Designing a nanobody against the carrier domain of drtA

The target is the carrier domain of drtA, a low-reducing polyketide synthase from Aspergillus calidoustus. The site is a mostly helical surface that mixes hydrophobic and charged side chains.

Target sequence: ALTEAAIELFQSQLLRMLRLDEPIKANKPLSAYGMDSLSAVKLRNWVEKSFSVTFAVFEILGANGLQALCSKLITRL

Starting nanobody: QVQLVESGGGLVQAGGSLRLSCAASGSFSLILSMGWYRQAPGKQRELVAAIFIASPPDYADSVKGRFTLSRDNAKNTVYLQMNSLKPEDTAVYYCNVVSRSTYWGQGTQVTVSS

The predicted pose of the binder on its target:
């Protein structure tokens, strides 16, 4: 499904951005993997550049995982 | 359903160029991303270049200025022009298309000799 495909794209981006050893789990908070205000701004900018969708930084920091965030992305495309 | 047809790759001397192509055929509802990843022996697969819904293309830092990703929207084909190749670029290069599912090509070997 589109949401699951988007989750895979975000996992790949976050692996690079956060310099992780393994992809993040889709249902765990992003903060558990070291997401902070600076990395949230970077993710927001990447999303806007890549998909023309704007997330607020608080949406990213408060997201209950990639499942929720990517569902919002698909809705806003 | 989606079919990916890869071409390009091979052996080239350092400083040389190669052009990879990947034609995606079939019915798509929405393409989220098209691009290329690579994997060297013993390393994790890494993004090389991708085009998402919006422009411009995103590139790995190690290839910026040397590789150019382009897309022919009429043919759903992406091209990776690889210039100024280095031995460090040696890897299997995989075409990637992300839509309702994630599709991967079978991979093509690029070998850059010094």
């Amino acid at each position: 499904a589109l949401t699951e495909a988007a989750i895979e794209l975000f996992q790949s981006q976050l692996l690079r951005m956060l310099r992780l050893d393994e992809p993040i789990k889709a249902n765990k908070p992003l903060s558990a993997y070291g997401m902070d205000s600076l990395s949230a701004v970077k993710l927001r900018n990447w999303v806007e550049k890549s998909f023309s969708v704007t997330f607020a930084v608080f949406e990213i920091l408060g997201a209950n995982g990639l499942q929720a965030l990517c569902s919002k992305l698909i809705t806003r495309l | 359903q989606v079919q990916l047809v890869e071409s390009g790759g091979g052996l080239v001397q350092a400083g040389g160029s190669l052009r990879l192509s990947c034609a995606a055929s079939g019915s798509f509802s929405l393409i989220l991303s098209m691009g290329w990843y690579r994997q060297a022996p013993g390393k994790q697969r890494e993004l090389v270049a991708a085009i998402f819904i919006a422009s411009p293309p995103d590139y790995a830092d190690s290839v910026k200025g040397r590789f150019t990703l382009s897309r022919d929207n009429a043919k759903n084909t992406v091209y990776l022009q690889m210039n100024s190749l280095k031995p460090e670029d040696t890897a299997v290069y995989y075409c990637n298309v992300v839509s309702r599912s994630t599709y991967w090509g079978q991979g093509t070997q690029v070998t850059v000799s010094s």

Nothing here was measured in an experiment; structures and binding effects alike are computational predictions. Numbering is sequential along each chain and follows no antibody scheme.

At the start, the binder's CDR1 and CDR3 loops cover target L2, A5 and L9, while CDR2 lies against target W46, K49, S50 and F51 and forms a salt bridge with R16. Each candidate makes substitutions in the running best, initially the starting nanobody, and is compared with it.

1. What does F52→Y/P56→A do in CDR2? Binder F52 rests against target L9, W46, S50 and F51, and binder P56 against target K49. Result: The candidate is more likely to bind, by the model, and becomes the running best. Y52 keeps the old ring's partners except L9, A56 still meets K49, and binder D58 loses its salt bridge to target R16. These contacts do not explain the gain, which could come from either substitution.

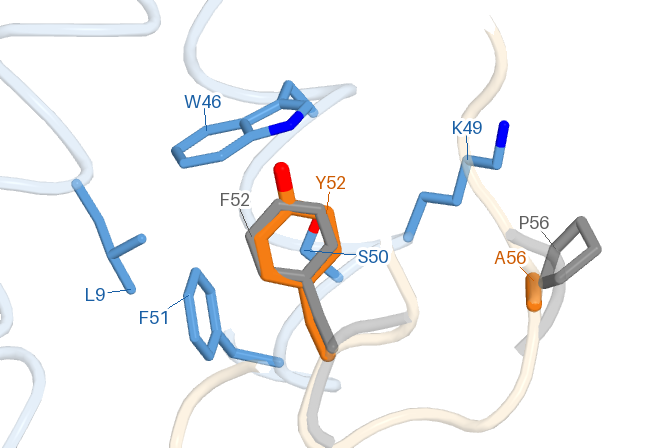
F52→Y/P56→A beside target L9, W46, K49, S50 and F51, with old side chains gray, new ones orange and target residues blue. Throughout, dashed lines are the polar contacts of just the one model drawn; some don't hold up in repeat predictions, and the text doesn't count them.

2. How does D58→L/T102→H fare? Binder D58 now only grazes target Q13, W46 and K49, while T102 in CDR3 hydrogen-bonds to target E8. Result: The predicted effect is negative, and the running best stands. L58 contacts target K49, and H102 lies against target A5, E8 and L9, bonding to the A5 backbone. The added contact may not repay losing the E8 bond and binder R100's contact with target L2.

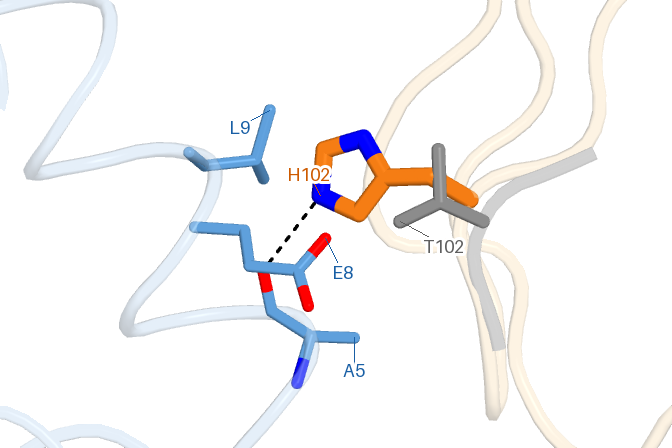
T102→H with target A5, E8 and L9.

3. What follows from the larger side chains of Y52→W/A56→F? Binder Y52 touches target W46, S50 and F51, and A56 touches target K49. Result: By the model, this candidate is far less likely to bind, and it cannot be placed reliably on the target. Crowding by the new rings is plausible, but there are no contacts to confirm it.

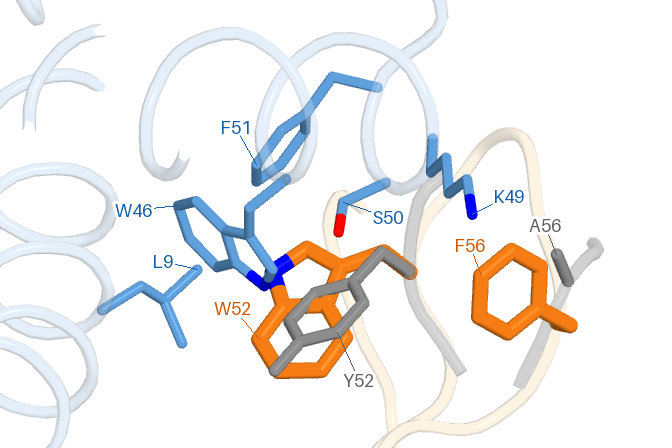
Y52→W/A56→F with target L9, W46, K49, S50 and F51.

4. How does the interface respond to L30→F/D58→N? L30 in CDR1 leans on target L2, while binder D58 skims target Q13, W46 and K49. Result: Binding is less likely, by the model. F30 reaches target L77 as well as L2, and N58 hydrogen-bonds to target K49 and S50, while binder R100 loses L2. With these gains, the contacts offer no clear reason for the decline.

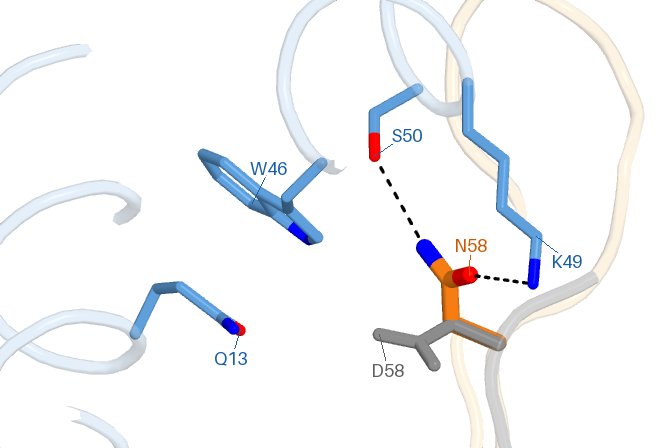
D58→N with target Q13, W46, K49 and S50.

5. What about exchanging isomers, as in L30→I/I53→L? Binder L30 touches target L2; I53 in CDR2 touches target F51 and L77 and shares a backbone hydrogen bond with S50. Result: The predicted effect is about neutral, so the running best stays. All these contacts persist, suggesting that both positions tolerate different branching in a hydrophobic side chain of equal size.

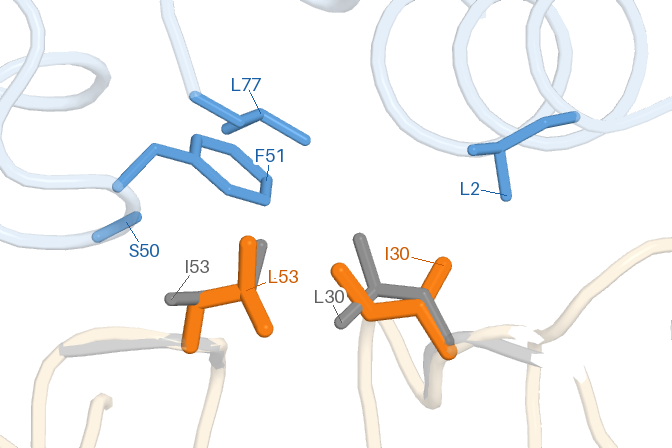
L30→I/I53→L with target L2, S50, F51 and L77.

6. What happens with L32→F/I53→V? L32 in CDR1 sits among target L2, A5, A6 and L9, and binder I53 meets target F51, L77 and the S50 backbone. Result: The predicted effect is strongly negative, and no dependable complex emerges. A rigid ring may fit position 32 less well than leucine, or the shorter valine may leave a gap; the pair cannot separate these explanations.

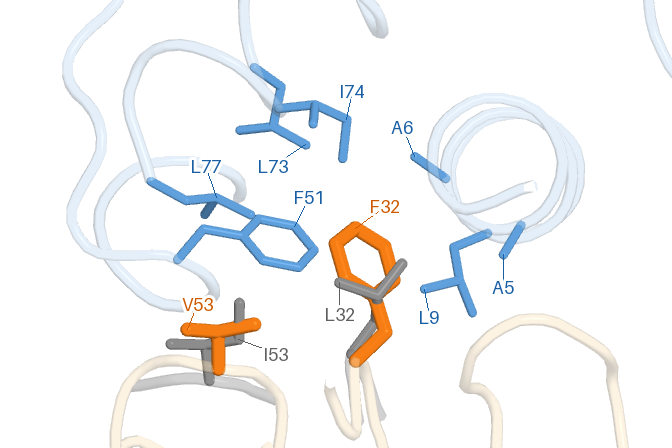
L32→F/I53→V with target A5, A6, L9, F51, L73, I74 and L77.

7. What if Y52→L/I53→F moves the aromatic ring one position along? Binder Y52 contacts target W46, S50 and F51, while I53 contacts target F51 and L77 and bonds to S50. Result: The model makes this candidate less likely to bind. Both side chains keep their partners, but position 53 loses its backbone bond and binder A54 no longer nestles against target S50. The loop probably sits less snugly.

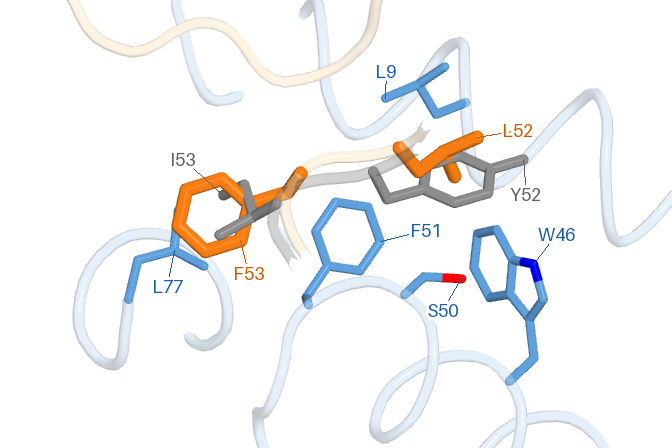
Y52→L/I53→F with target L9, W46, S50, F51 and L77.

8. Where does S33→G/Y52→E lead? S33 in CDR1 touches target L9, and binder Y52 lies against target W46, S50 and F51. Result: Binding becomes far less likely, by the model, with no trustworthy placement. Glycine removes a side chain and glutamate brings charge to a largely aromatic patch, so either could be responsible.

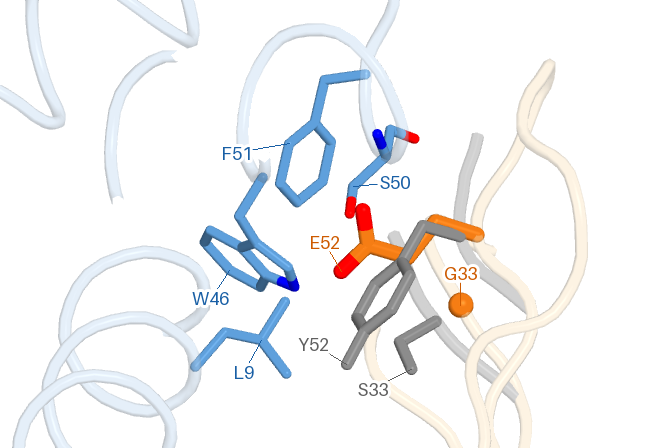
S33→G/Y52→E laid onto the earlier design's pose, with target L9, W46, S50 and F51.

9. What is the effect of L32→G/D58→E? Binder L32 contacts target L2, A5, A6 and L9, whereas D58 only brushes target Q13, W46 and K49. Result: The predicted effect is strongly negative, and the binder's position is uncertain. Removing a well-surrounded leucine seems costlier than lengthening a loosely engaged acid, though neither change is tested alone.

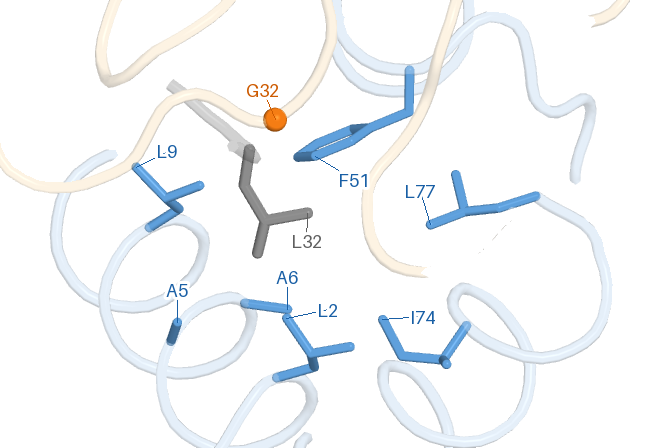
L32→G with target L2, A5, A6, L9, F51, I74 and L77.

10. How does D58→E/V98→L, adding a carbon to each side chain, compare? Binder D58 lightly touches target Q13, W46 and K49, and V98 in CDR3 rests on target A5 and L9. Result: It is far less likely to bind, by the model. E58 makes only faint contact. L98 keeps A5 and L9, but binder L32 and S33 lose target L9 as Y52 gains it, and binder R100 loses target L2. The larger leucine may displace its neighbors.

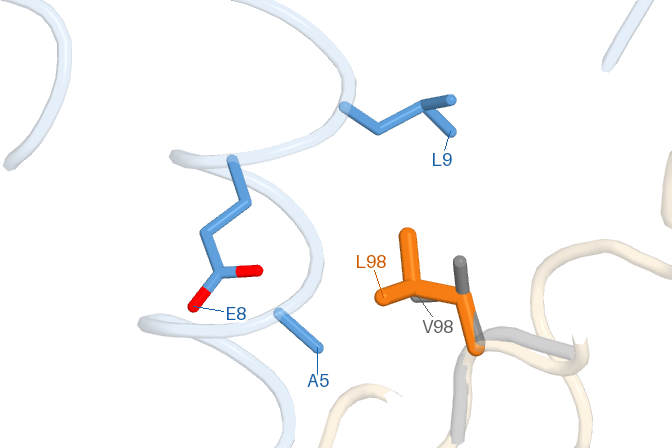
V98→L with target A5, E8 and L9.

11. What comes of L30→G/S99→P? Binder L30 lies against target L2, and S99 in CDR3 just reaches target L2 and A5. Result: A large negative effect is predicted, without a reliable bound structure. Glycine loosens a backbone and proline restricts it, so either loop may lose the shape that fits the target helix.

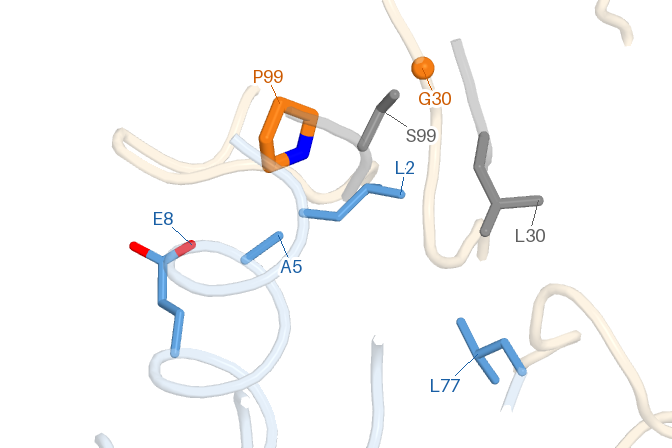
L30→G/S99→P with target L2, A5, E8 and L77.

12. What does P57→I/R100→S change? The backbone of P57 in CDR2 hydrogen-bonds to target K49; R100 in CDR3 touches target A1 and L2 and shares a backbone bond with A1. Result: This candidate is far more likely to bind, by the model, and becomes the running best. S100 keeps only the backbone bond, and I57 has no consistent target partner. Binder L30 gains target L77, while binder L32, Y52 and I53 lose target A5, F51 and L77, respectively. The contacts leave the gain unexplained; shedding a flexible arginine or a restrictive proline might help.

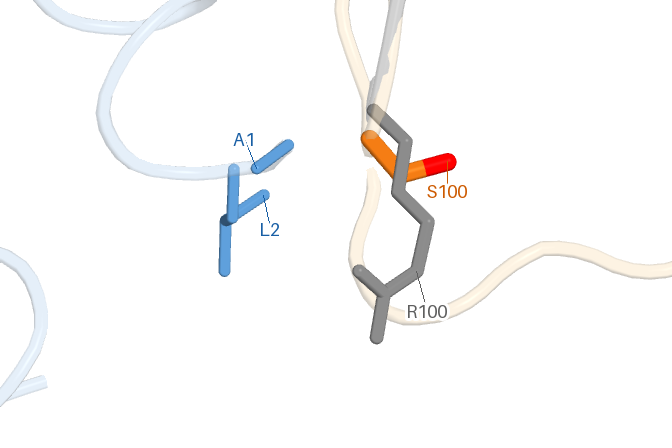
R100→S with target A1 and L2.

13. How does A54→H/S100→L turn out? A54 in CDR2 touches target S50 and F51, with a backbone bond to S50, and binder S100 bonds to the target A1 backbone. Result: The predicted effect is strongly negative. H54 reaches target S52, L100 reaches target L2, and new polar links form to target S12 and R16. However, binder L30 loses target L2 and L77, and binder I53 loses its bond to S50. The added bulk probably shifts the loops.

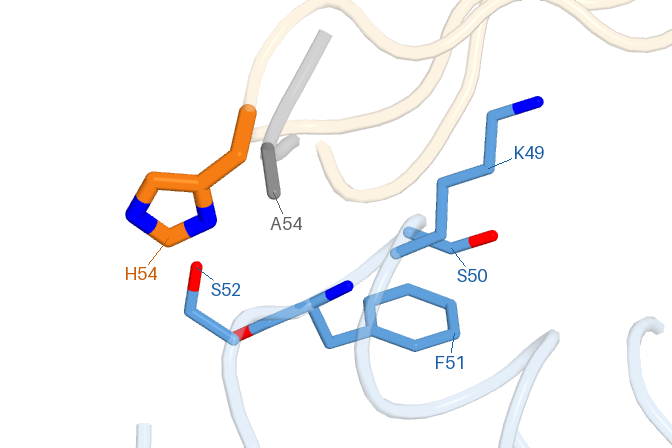
A54→H with target K49, S50, F51 and S52.

14. What happens with A56→Y/D58→E? Binder A56 touches target K49, and D58 now hydrogen-bonds to target W46. Result: The predicted effect is positive, and both substitutions enter the running best. Y56 adds a hydrogen bond to K49 while lying against it, and E58 trades the W46 bond for a salt bridge with target R16. Glutamate's longer reach and tyrosine's hydroxyl may each suit this basic patch.

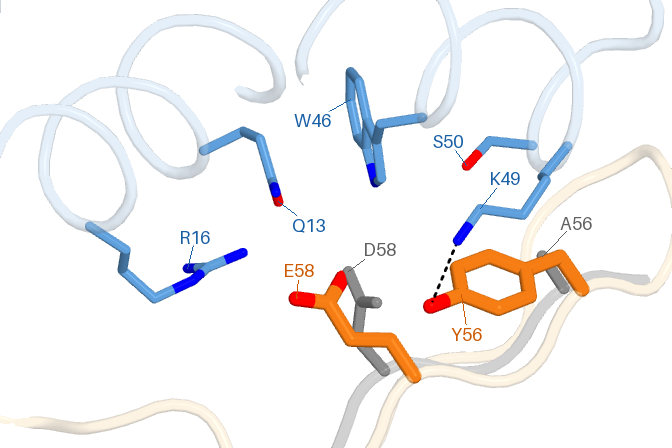
A56→Y/D58→E with target Q13, R16, W46, K49 and S50.

15. What if L30→N/L32→D makes CDR1 more polar? Both binder leucines touch target L2, and L32 also meets target A6 and F51. Result: By the model, binding is far less likely. The binder adopts a different pose, with N30 disengaged and D32 against target D36, S37 and L61, hydrogen-bonding to S37. The original hydrophobic patch probably cannot compensate these polar groups for leaving water.

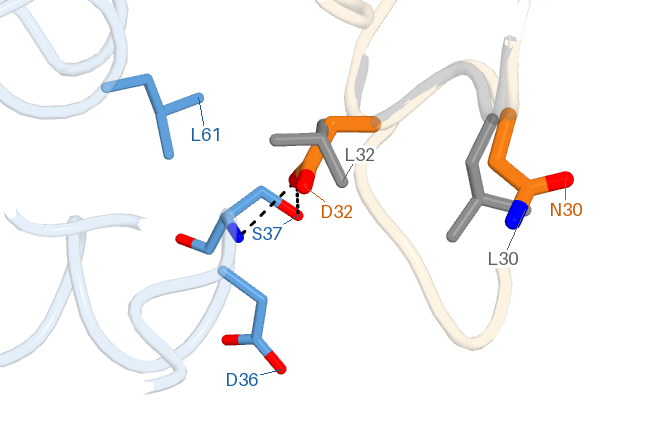
L30→N/L32→D with target D36, S37 and L61, the old binder laid onto the new pose.

16. How does Y56→S/S101→R compare? Binder Y56 touches and hydrogen-bonds to target K49, while S101 in CDR3 grazes target A5. Result: The candidate is about as likely to bind, by the model, and is not carried forward. S56 still touches K49 and bonds to its backbone, and R101 remains peripheral. This suggests that position 56 can do without a ring.

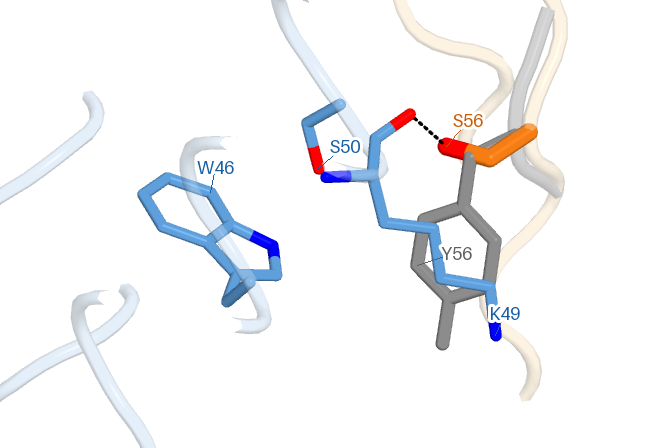
Y56→S with target W46, K49 and S50.

17. What do the aliphatic side chains of Y56→L/S100→I bring? Binder Y56 hydrogen-bonds to target K49, and S100 to the target A1 backbone. Result: Their predicted effect is negative. L56 touches target K49 and S50 without a hydrogen bond, while I100 keeps its backbone bond and adds no contact. The lost bond or an unpartnered hydrophobic group could account for the decline.

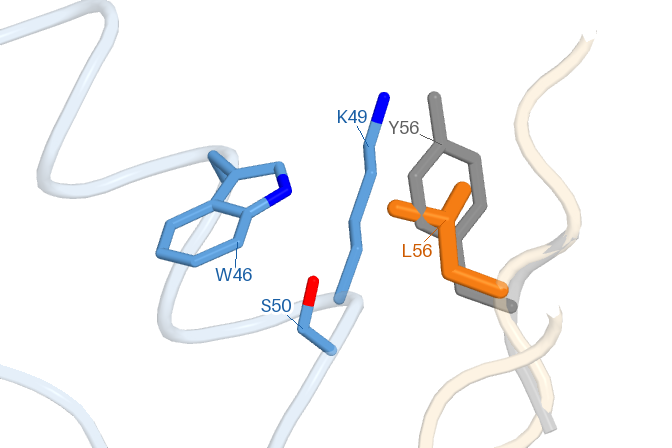
Y56→L with target W46, K49 and S50.

18. Where does L32→W/E58→N lead? Binder L32 contacts target L2, A6 and F51, and E58 pairs with target R16. Result: The candidate is far less likely to bind, by the model, which finds no convincing arrangement. Neutral asparagine cannot keep the salt bridge, and tryptophan may be awkward to accommodate.

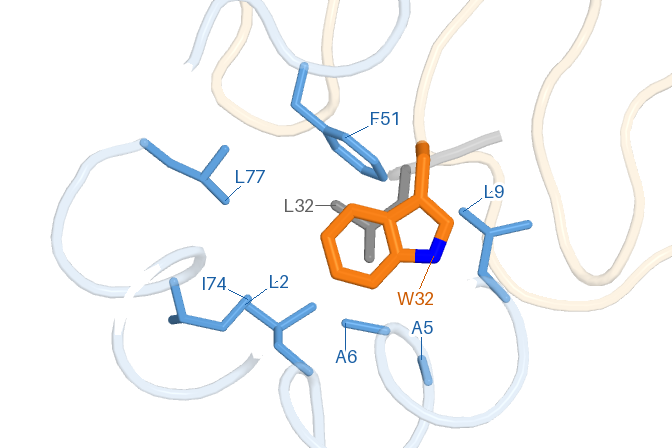
L32→W with target L2, A5, A6, L9, F51, I74 and L77.

19. How does the same tryptophan behave in L30→T/L32→W? Binder L30 touches target L2, and L32 touches target L2, A6 and F51. Result: The predicted effect is negative. T30 keeps L2, while W32 retains leucine's partners, bonds to the L2 backbone and adds target A5, L9, L73, I74 and L77. A large ring can evidently be placed here, but strain or the more polar threonine may offset its wider contact.

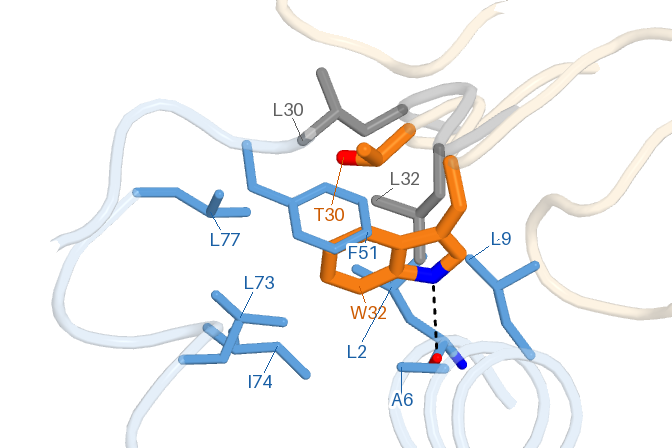
L30→T/L32→W with target L2, A6, L9, F51, L73, I74 and L77.

The overall best is candidate 14, which carries F52→Y/P56→Y/P57→I/D58→E/R100→S relative to the start. By the model, it is far more likely to bind than the starting nanobody, and its interface is predicted with confidence.

Final sequence: QVQLVESGGGLVQAGGSLRLSCAASGSFSLILSMGWYRQAPGKQRELVAAIYIASYIEYADSVKGRFTLSRDNAKNTVYLQMNSLKPEDTAVYYCNVVSSSTYWGQGTQVTVSS

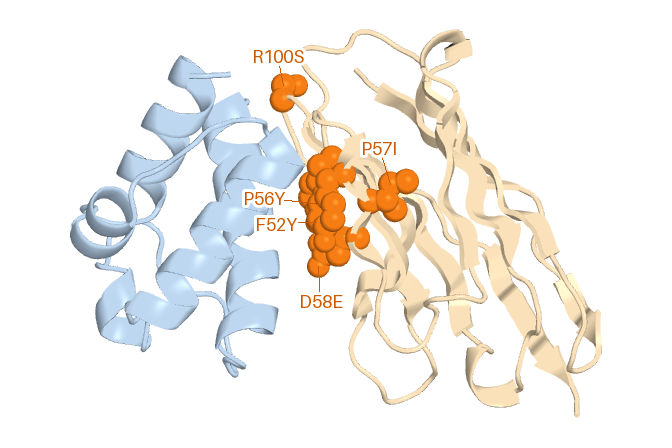
The whole final complex, with the target pale blue, the binder pale orange and side chains that differ from the start as orange spheres.

The predictions favor a binder that covers target L2, A5, A6, L9 and F51 with medium-sized hydrophobic side chains: leucine or isoleucine at binder positions 30 and 53, leucine at 32 and valine at 98. They favor tyrosine at 52 against target W46 and a small alanine at 54, with the backbones of 53 and 54 both bonded to target S50.

Around this core, the favored designs have a hydrogen-bonding tyrosine or serine at binder position 56 for target K49, glutamate at 58 for target R16 and threonine at 102 for target E8. Isoleucine at 57 and serine at 100 together give the largest predicted gain. Because substitutions come in pairs, each single-position preference is an inference.

The predictions disfavor candidates that put glycine or charge into the hydrophobic core, add bulk at binder positions 32, 54 or 98, or lose a backbone bond to target S50. Extra contacts alone are a poor guide, especially when they displace existing ones.